A methionine in a loop of the target sits at the heart of this site, with aromatic and small nonpolar side chains of the binder gathered around it. The target is a response regulator receiver protein from Desulfovibrionaceae, and the binder is a 121-residue nanobody. All structures and binding outcomes here are computed, and none has been measured.

Target sequence: MSIVLATARPEALAGFTKALADATGQDVAVAPSGAVTLEWVAAKAPALVVVDEGLPDHKPLDLVREIMMVSAMTLTAVITAMAEEEFHEEAEGYGVLMPLPPDPTPADGVELARRMSGI

Starting nanobody: QWQLVESGGGLVQAGGSLRLSCTASGFTVSDNIMGWYRQTAGNEREWVAMIIAGGTAYYADSVEGRFTISRDNAKNTVYLQMNSLKPEDTAVYYCAAKVTNRATGTMHVYWGQGTPVTVSS

This is the structural model for those sequences.
């Protein structure tokens, strides 16, 4: 199984990404847009997509919704500056595994790996 | 012991209808994302429909207008009403759930055993 990181800033996320890859034993592939993300989800059915802000073609929760419609079994996590209560309200029912802070750390990658267990 | 059990599959003529059922044990269907998938021999499972915890339903383009997903919370059961069936709807239909374990913060995906549907021309 594989992990997709949908982001326009992969170098800024390198520490988080390495920790996530190490903790899961999965390769992390970087998709630079929502459109590429959806193409890969349809083709590969990855275990997890991490959706960053700042994609050129999708707002994060719009992309989460489209991922669900292509592969409901793919888990999602969202990097967001939104306050946790506001995010929970906005993401209600979308089955997002967890939000992540805008500058996620290696510890965030380890916690995300723990939460996706059982796949 | 979280389980999904499908039923209601069978043989039906084109243009006919079938209602599939999926009963969950161990978790509450209305609290989780529930969906239906189908699979033909030699192919990957294809998403058909889902209903999210808030009750909103979504459908694949190939079935929209013909299939309806619903749930009966008292019976902890999700249904797929399939109308205007076509031979290309022939498949094994699987119920699936994406379930959050709130005690651990983890999320698990569960599959039913599958119920075969054959639509004859």
């Amino acid at each position: 199984m594989s992990i997709v990181l949908a982001t326009a800033r992969p170098e800024a996320l390198a520490g988080f990404t390495k920790a996530l890859a190490d903790a899961t034993g999965q390769d992390v592939a970087v998709a630079p847009s929502g459109a590429v993300t959806l193409e890969w989800v349809a083709a590969k059915a990855p275990a997890l997509v991490v959706v960053d802000e700042g994609l050129p073609d999708h707002k994060p929760l719009d992309l989460v919704r489209e991922i669900m419609m292509v592969s409901a079994m793919t888990l999602t996590a969202v990097i967001t500056a939104m306050a946790e209560e506001e995010f929970h309200e906005e993401a209600e029912g979308y089955g997002v595994l967890m939000p992540l802070p805008p500058d996620p750390t290696p510890a965030d990658g380890v916690e995300l790996a723990r939460r996706m267990s059982g796949i | 012991q979280w389980q999904l059990v499908e039923s209601g599959g069978g043989l039906v003529q084109a243009g006919g209808s079938l209602r599939l059922s999926c009963t969950a044990s161990g978790f509450t269907v209305s609290d989780n994302i529930m969906g239906w998938y189908r699979q033909t021999a030699g192919n990957e499972r294809e998403w058909v429909a889902m209903i999210i915890a808030g009750g909103t339903a979504y459908y694949a383009d190939s079935v929209e207008g013909r299939f309806t997903i619903s749930r009966d919370n008292a019976k902890n059961t999700v249904y797929l009403q399939m109308n205007s069936l076509k031979p290309e709807d022939t498949a094994v239909y699987y119920c699936a759930a994406k379930v959050t374990n709130r005690a651990t913060g983890t999320m698990h995906v569960y599959w039913g055993q599958g119920t075969p549907v054959t639509v004859s021309s």

Numbering is sequential along each chain and follows no antibody scheme. The methionine is target Met73, contacted at the start by framework residues Tyr37 and Trp111 and by Ala96 and Val109 of CDR3, the nanobody's third binding loop. CDR2 lies against target Met68, Met69 and Gly93, while CDR3 extends to target Arg114 and Arg115. Each variant is built from and compared with the best design so far, called the reference.

## Thr100→Arg and Gly105→Glu

Thr100→Arg with Gly105→Glu is worth a look, because the pair improves predicted binding. Both lie in CDR3. Thr100 has no lasting contact, whereas the longer arginine hydrogen-bonds to the backbone of target loop residues Val96 and Leu97. Gly105 only grazes target Leu97 and Arg115, while the glutamate rests against Arg115. This variant alone cannot divide the credit, and both changes enter the reference.

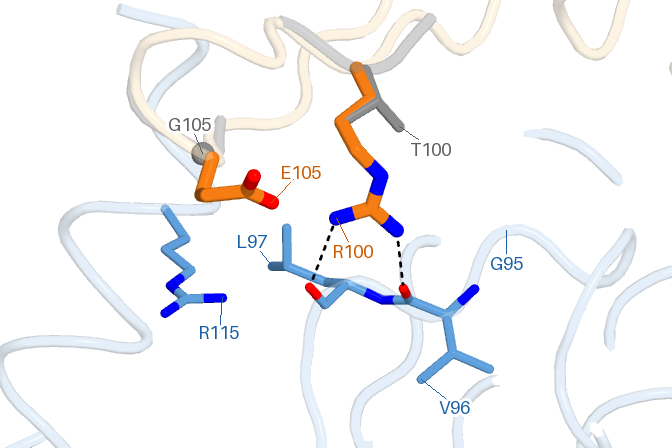
Thr100→Arg and Gly105→Glu beside target Val96, Leu97 and Arg115, with old side chains gray, new ones orange and target residues blue. Only one of the repeated predictions is pictured each time, with dashes for its possible hydrogen bonds; a bond that most other predictions lack is treated as absent in the text.

## Glu105→Gly

For the Glu105→Gly variant, predicted affinity holds steady. Packing against target Arg115 fades, and binder Arg102 gains a salt bridge with target Glu92. Since this variant is simply the start plus Arg100, the arginine appears to account for the earlier gain. The reference keeps Glu105.

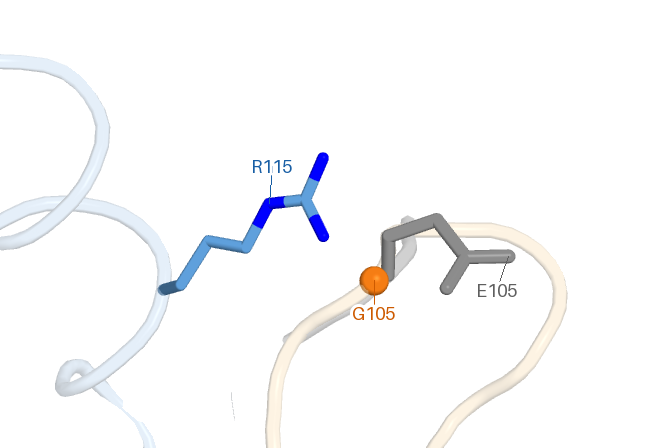
Glu105→Gly beside target Arg115.

## Ala53→Ile

Checked in silico, Ala53→Ile looks like an upgrade. The CDR2 alanine makes no consistent contact, but isoleucine reaches target Gly93, and neighboring binder Ile52 gains contact with target Tyr94. Glycine has no side chain, so it plausibly leaves a patch of helix that a larger nonpolar group can cover. Ile53 is carried forward.

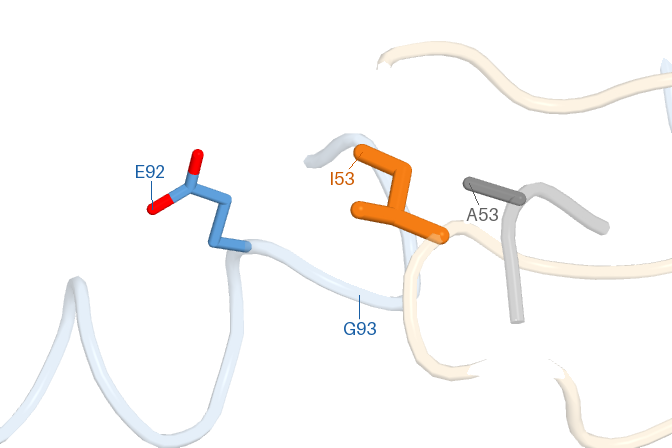
Ala53→Ile beside target Glu92 and Gly93.

## Thr106→Gln

What happens to modelled binding with Thr106→Gln is that it stays put. Either CDR3 residue lies against target Arg115, and glutamine adds hydrogen bonds to target Ser117 and the Arg114 backbone. Meanwhile, binder Ile53 loses contact with target Gly93. These effects may cancel, or the new bonds may be worth little more than bonds to water. Thr106 stays.

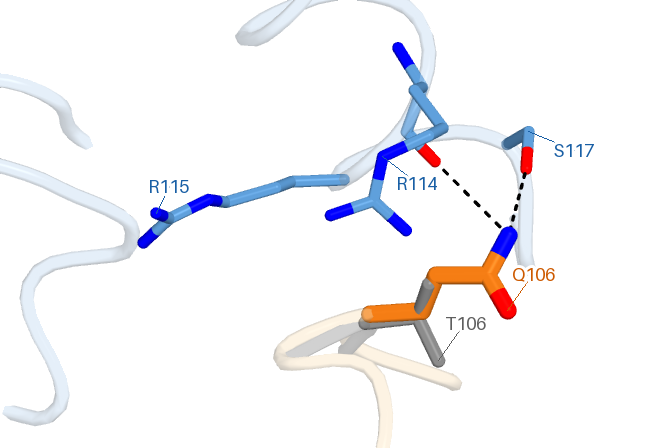
Thr106→Gln near target Arg114, Arg115 and Ser117.

## Met107→Tyr and Val109→Gly

When it comes to Met107→Tyr with Val109→Gly, predicted binding gets far worse. In the reference CDR3, Met107 nestles against target Leu75 and Leu97 and shares a backbone hydrogen bond with Arg115, while Val109 touches target Met73 and Ile119. The variant cannot be placed reliably on the target. A rigid ring may fit poorly where methionine bends, and glycine removes nonpolar surface, but the effects cannot be separated. Neither change is kept.

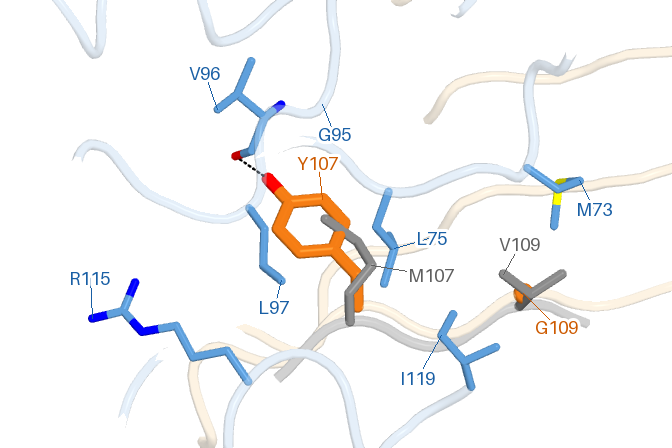
Met107→Tyr and Val109→Gly near target Met73, Leu75, Leu97, Arg115 and Ile119.

## Lys98→Ile and Met107→Tyr

Lys98→Ile with Met107→Tyr deserves a look, because it severely impairs predicted binding. Lys98, in CDR3, hydrogen-bonds to the backbone of target Ala72 and Thr74 and leans on Met73 and Leu75. An isoleucine side chain cannot donate those bonds. No dependable binding arrangement emerges, and the tyrosine could also be responsible. The reference stands.

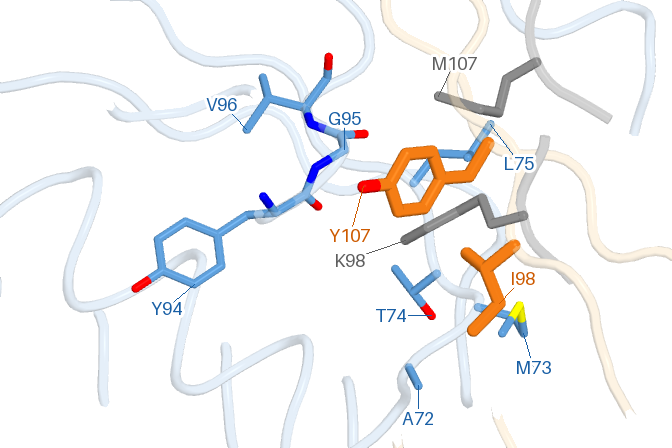
Lys98→Ile and Met107→Tyr laid onto the earlier design's pose, near target Ala72, Met73, Thr74 and Leu75.

## Tyr58→Trp

For the Tyr58→Trp variant, computed affinity improves. The CDR2 tyrosine touches only target Met69, whereas tryptophan spreads across Arg65, Met68, Met69 and Tyr94. Its broader ring system seems to suit this largely nonpolar helical surface, even though binder Met50 gives up its contact with Met69. Trp58 joins the reference.

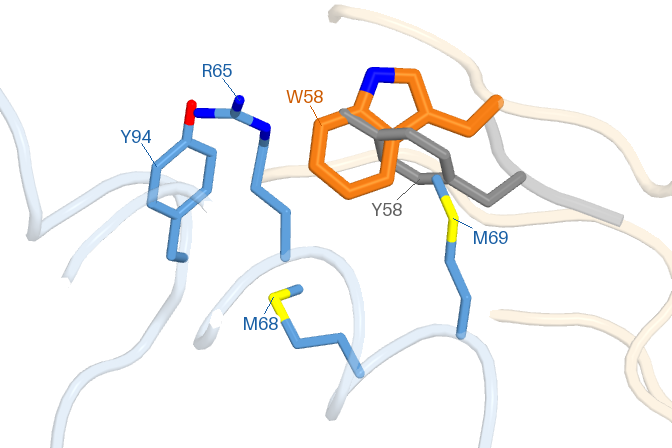
Tyr58→Trp with target Arg65, Met68, Met69 and Tyr94.

## Arg100→Lys

In silico, Arg100→Lys looks like a downgrade. Arginine bonds to the backbone of target Val96 and Leu97 despite the nearby positive charge of target Arg115. Lysine keeps the charge but finds no stable contact. This suggests that the position depends on arginine's reach and its flat array of hydrogen-bond donors. Arg100 stays.

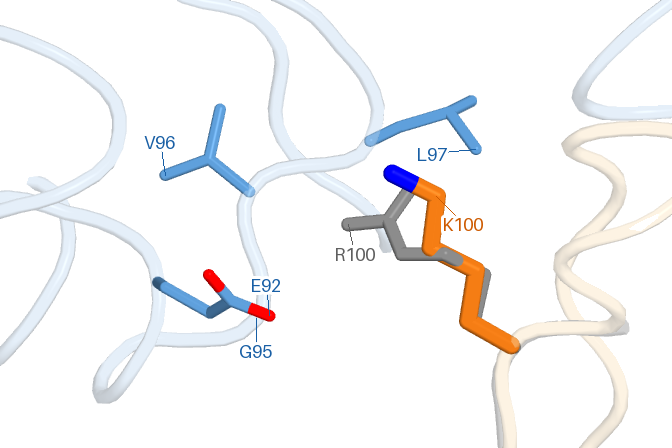
Arg100→Lys near target Glu92, Gly95, Val96 and Leu97.

## Lys98→Ile and Thr106→Arg

With Lys98→Ile and Thr106→Arg, predicted binding goes down sharply. In the current reference, Lys98 bonds to the target's Thr74 backbone and touches Leu75, while Thr106 meets target Arg115. The variant's own contacts are too uncertain to read. Losing the lysine's bond could hurt, as could placing a positive charge beside Arg115. Both changes are dropped.

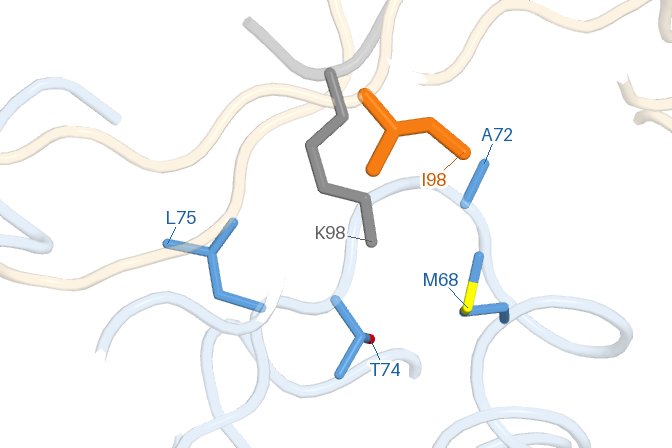
Lys98→Ile laid onto the earlier design's pose, near target Met68, Ala72, Thr74 and Leu75.

## Ile53→Leu

Now, when it comes to Ile53→Leu, modelled binding gets worse. In this reference Ile53 only brushes target Glu92 and Gly93. Leucine settles against Glu92, but binder Trp58 loses target Arg65, and binder His108 loses a hydrogen bond to the target's Gly118 backbone. Moving the side chain's branch point may shift how the whole nanobody sits. Ile53 remains.

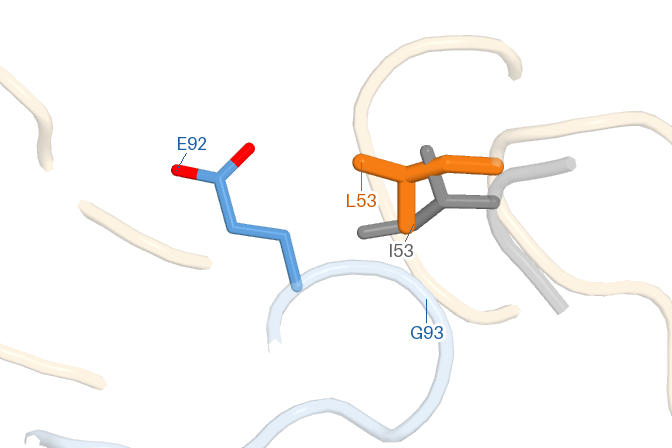
Ile53→Leu beside target Glu92 and Gly93.

## Lys98→Ile and Thr104→Glu

Lys98→Ile with Thr104→Glu is worth a look, because it greatly weakens predicted binding. Thr104, in CDR3, bonds to target Arg114 through its own backbone, which glutamate could in principle still do. Suspicion therefore falls on losing the bond from Lys98 to target Thr74, although there is no trustworthy model of the complex to confirm it. The reference is unchanged.

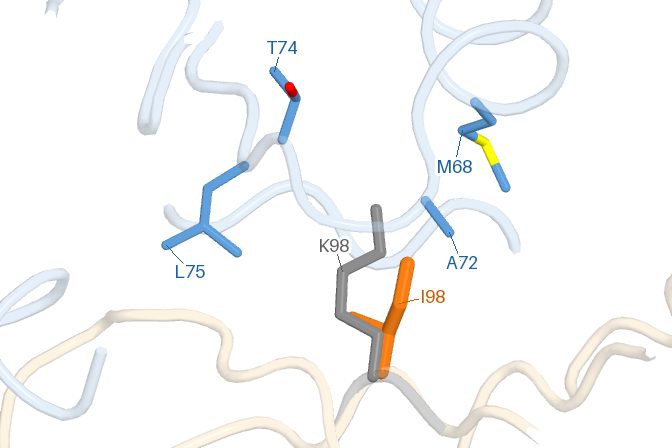
Lys98→Ile overlaid on the earlier design's pose, with target Met68, Ala72, Thr74 and Leu75.

## Lys98→Val and Thr104→Val

For the variant with Lys98→Val and Thr104→Val, expected affinity declines steeply. Valine resembles threonine in shape and might preserve the backbone bond to target Arg114, but it has neither the length nor the amino group that lysine offers target Thr74. Position 98 is again the likelier cause, though the nanobody's placement is unresolved. Neither change is retained.

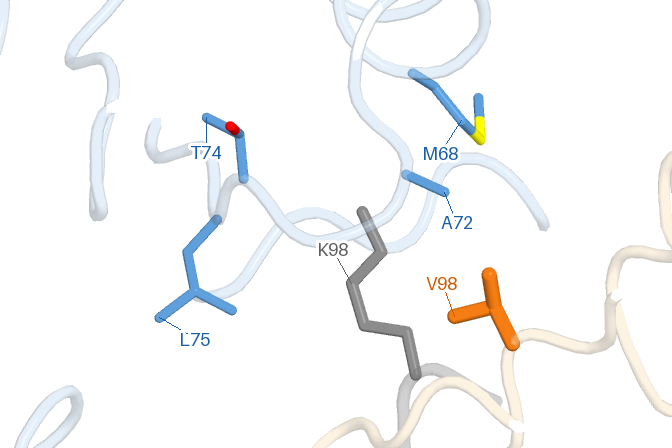
Lys98→Val near target Met68, Ala72, Thr74 and Leu75.

## Lys98→Tyr and Val109→Phe

Checked in silico, Lys98→Tyr with Val109→Phe looks like a major downgrade. The original side chains meet adjacent target residues, Lys98 at Thr74 and Leu75, and Val109 at Met73. Aromatic rings may crowd this stretch, and the variant finds no convincing fit. The reference stands. Every variant lacking Lys98 fares much worse, but each carries a second change, so the lysine's importance remains an inference.

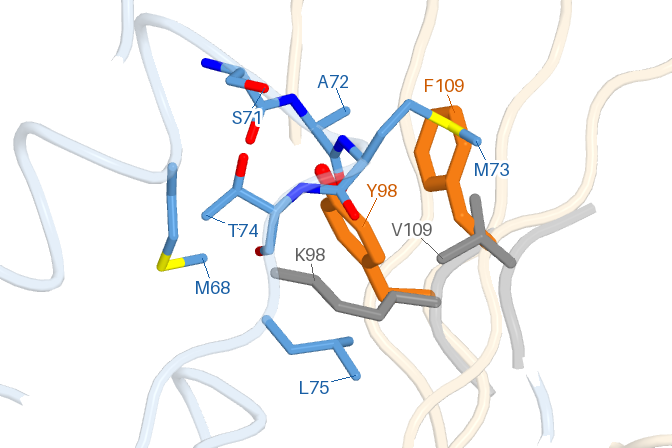
Lys98→Tyr and Val109→Phe laid onto the earlier design's pose, near target Ala72, Met73, Thr74 and Leu75.

## Val109→Gln

What happens to predicted binding with Val109→Gln is that it stays level. Glutamine preserves valine's packing against target Met73, bonds to that residue's backbone and reaches Ile119, while binder His108 loses its bond to target Gly118. The position seems to tolerate a polar tip when packing is maintained. Val109 stays.

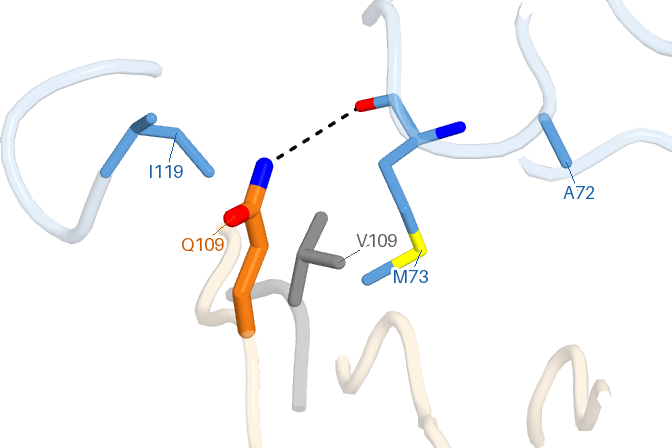
Val109→Gln near target Ala72, Met73 and Ile119.

## Gly35→Val

When it comes to Gly35→Val, computed binding gets far better. This CDR1 glycine has no persistent contact, whereas valine presses against target Ala72 and Met73. Framework Trp47 also gains a hydrogen bond to the target's Met69 backbone. Valine probably fills a gap at the center of the interface, burying nonpolar surface and helping seat the target loop. Val35 enters the reference.

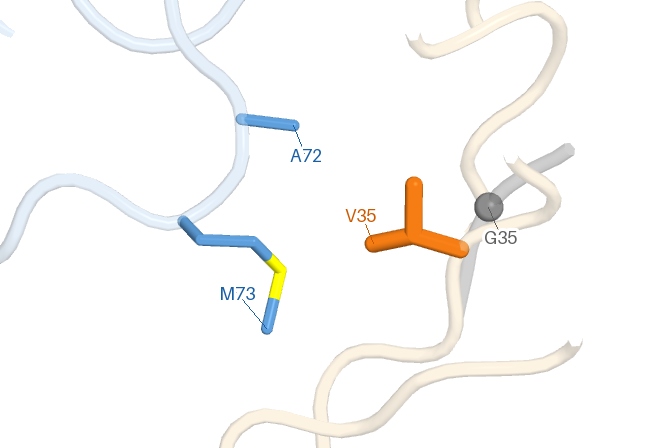
Gly35→Val beside target Ala72 and Met73.

## Glu105→Gly in a new setting

Glu105→Gly is worth another look, because it again leaves predicted binding about the same. Glycine trades the packing against target Arg115 for glancing contact with Leu97 and Arg115. Even with Val35, Ile53 and Trp58 present, the glutamate seems to add little, despite its oppositely charged neighbor. The reference keeps Glu105.

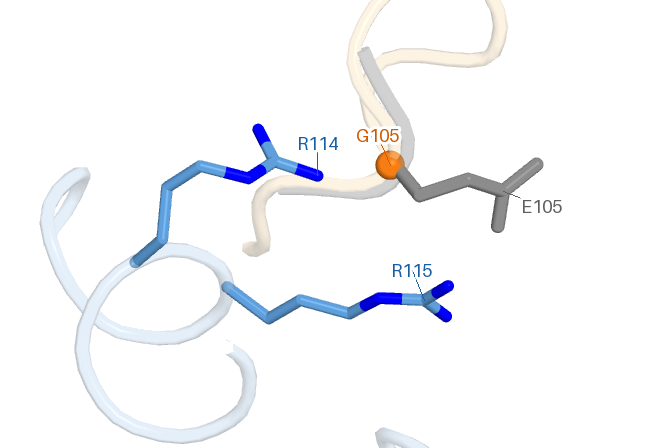
Glu105→Gly near target Arg114 and Arg115.

## What the target wants

The overall best design combines Gly35→Val, Ala53→Ile, Tyr58→Trp, Thr100→Arg and Gly105→Glu. It is predicted to bind far better than the start, and its interface is modelled with confidence.

Final nanobody: QWQLVESGGGLVQAGGSLRLSCTASGFTVSDNIMVWYRQTAGNEREWVAMIIIGGTAWYADSVEGRFTISRDNAKNTVYLQMNSLKPEDTAVYYCAAKVRNRATETMHVYWGQGTPVTVSS

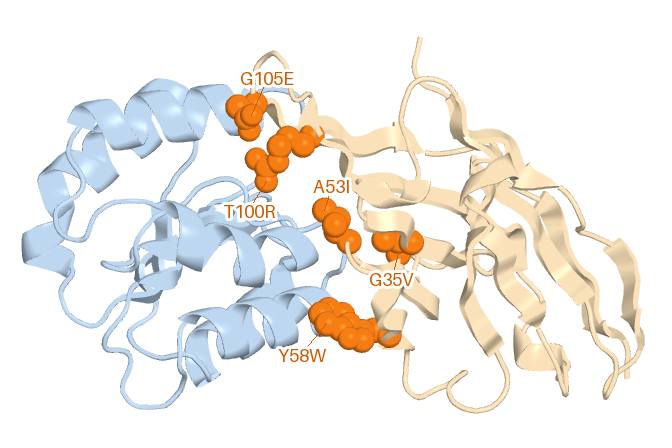
The whole final complex, with the target pale blue, the binder pale orange and side chains that differ from the start as orange spheres.

The predictions favor a snug nonpolar enclosure for the target's Ala72 and Met73 loop, with a compact valine at binder position 35 alongside Tyr37, Ala96, Val109 and Trp111. Against the target helices, they favor a broad tryptophan at binder position 58 and isoleucine over alanine or leucine at 53.

They also favor long hydrogen-bond donors that reach the target's loop backbone: Arg100 for target Val96 and Leu97 and, on the evidence of paired changes, Lys98 for target Ala72 and Thr74. Flexible binder Met107 is the safer choice against target Leu75 and Leu97.

Binder positions 105, 106 and 109 tolerate the single changes tried, but the added hydrogen bonds at 106 and 109 bring no predicted gain. The predictions argue against lysine at 100 and, with the caution due to paired changes, against replacing Lys98, putting tyrosine at 107, or using glycine or phenylalanine at 109.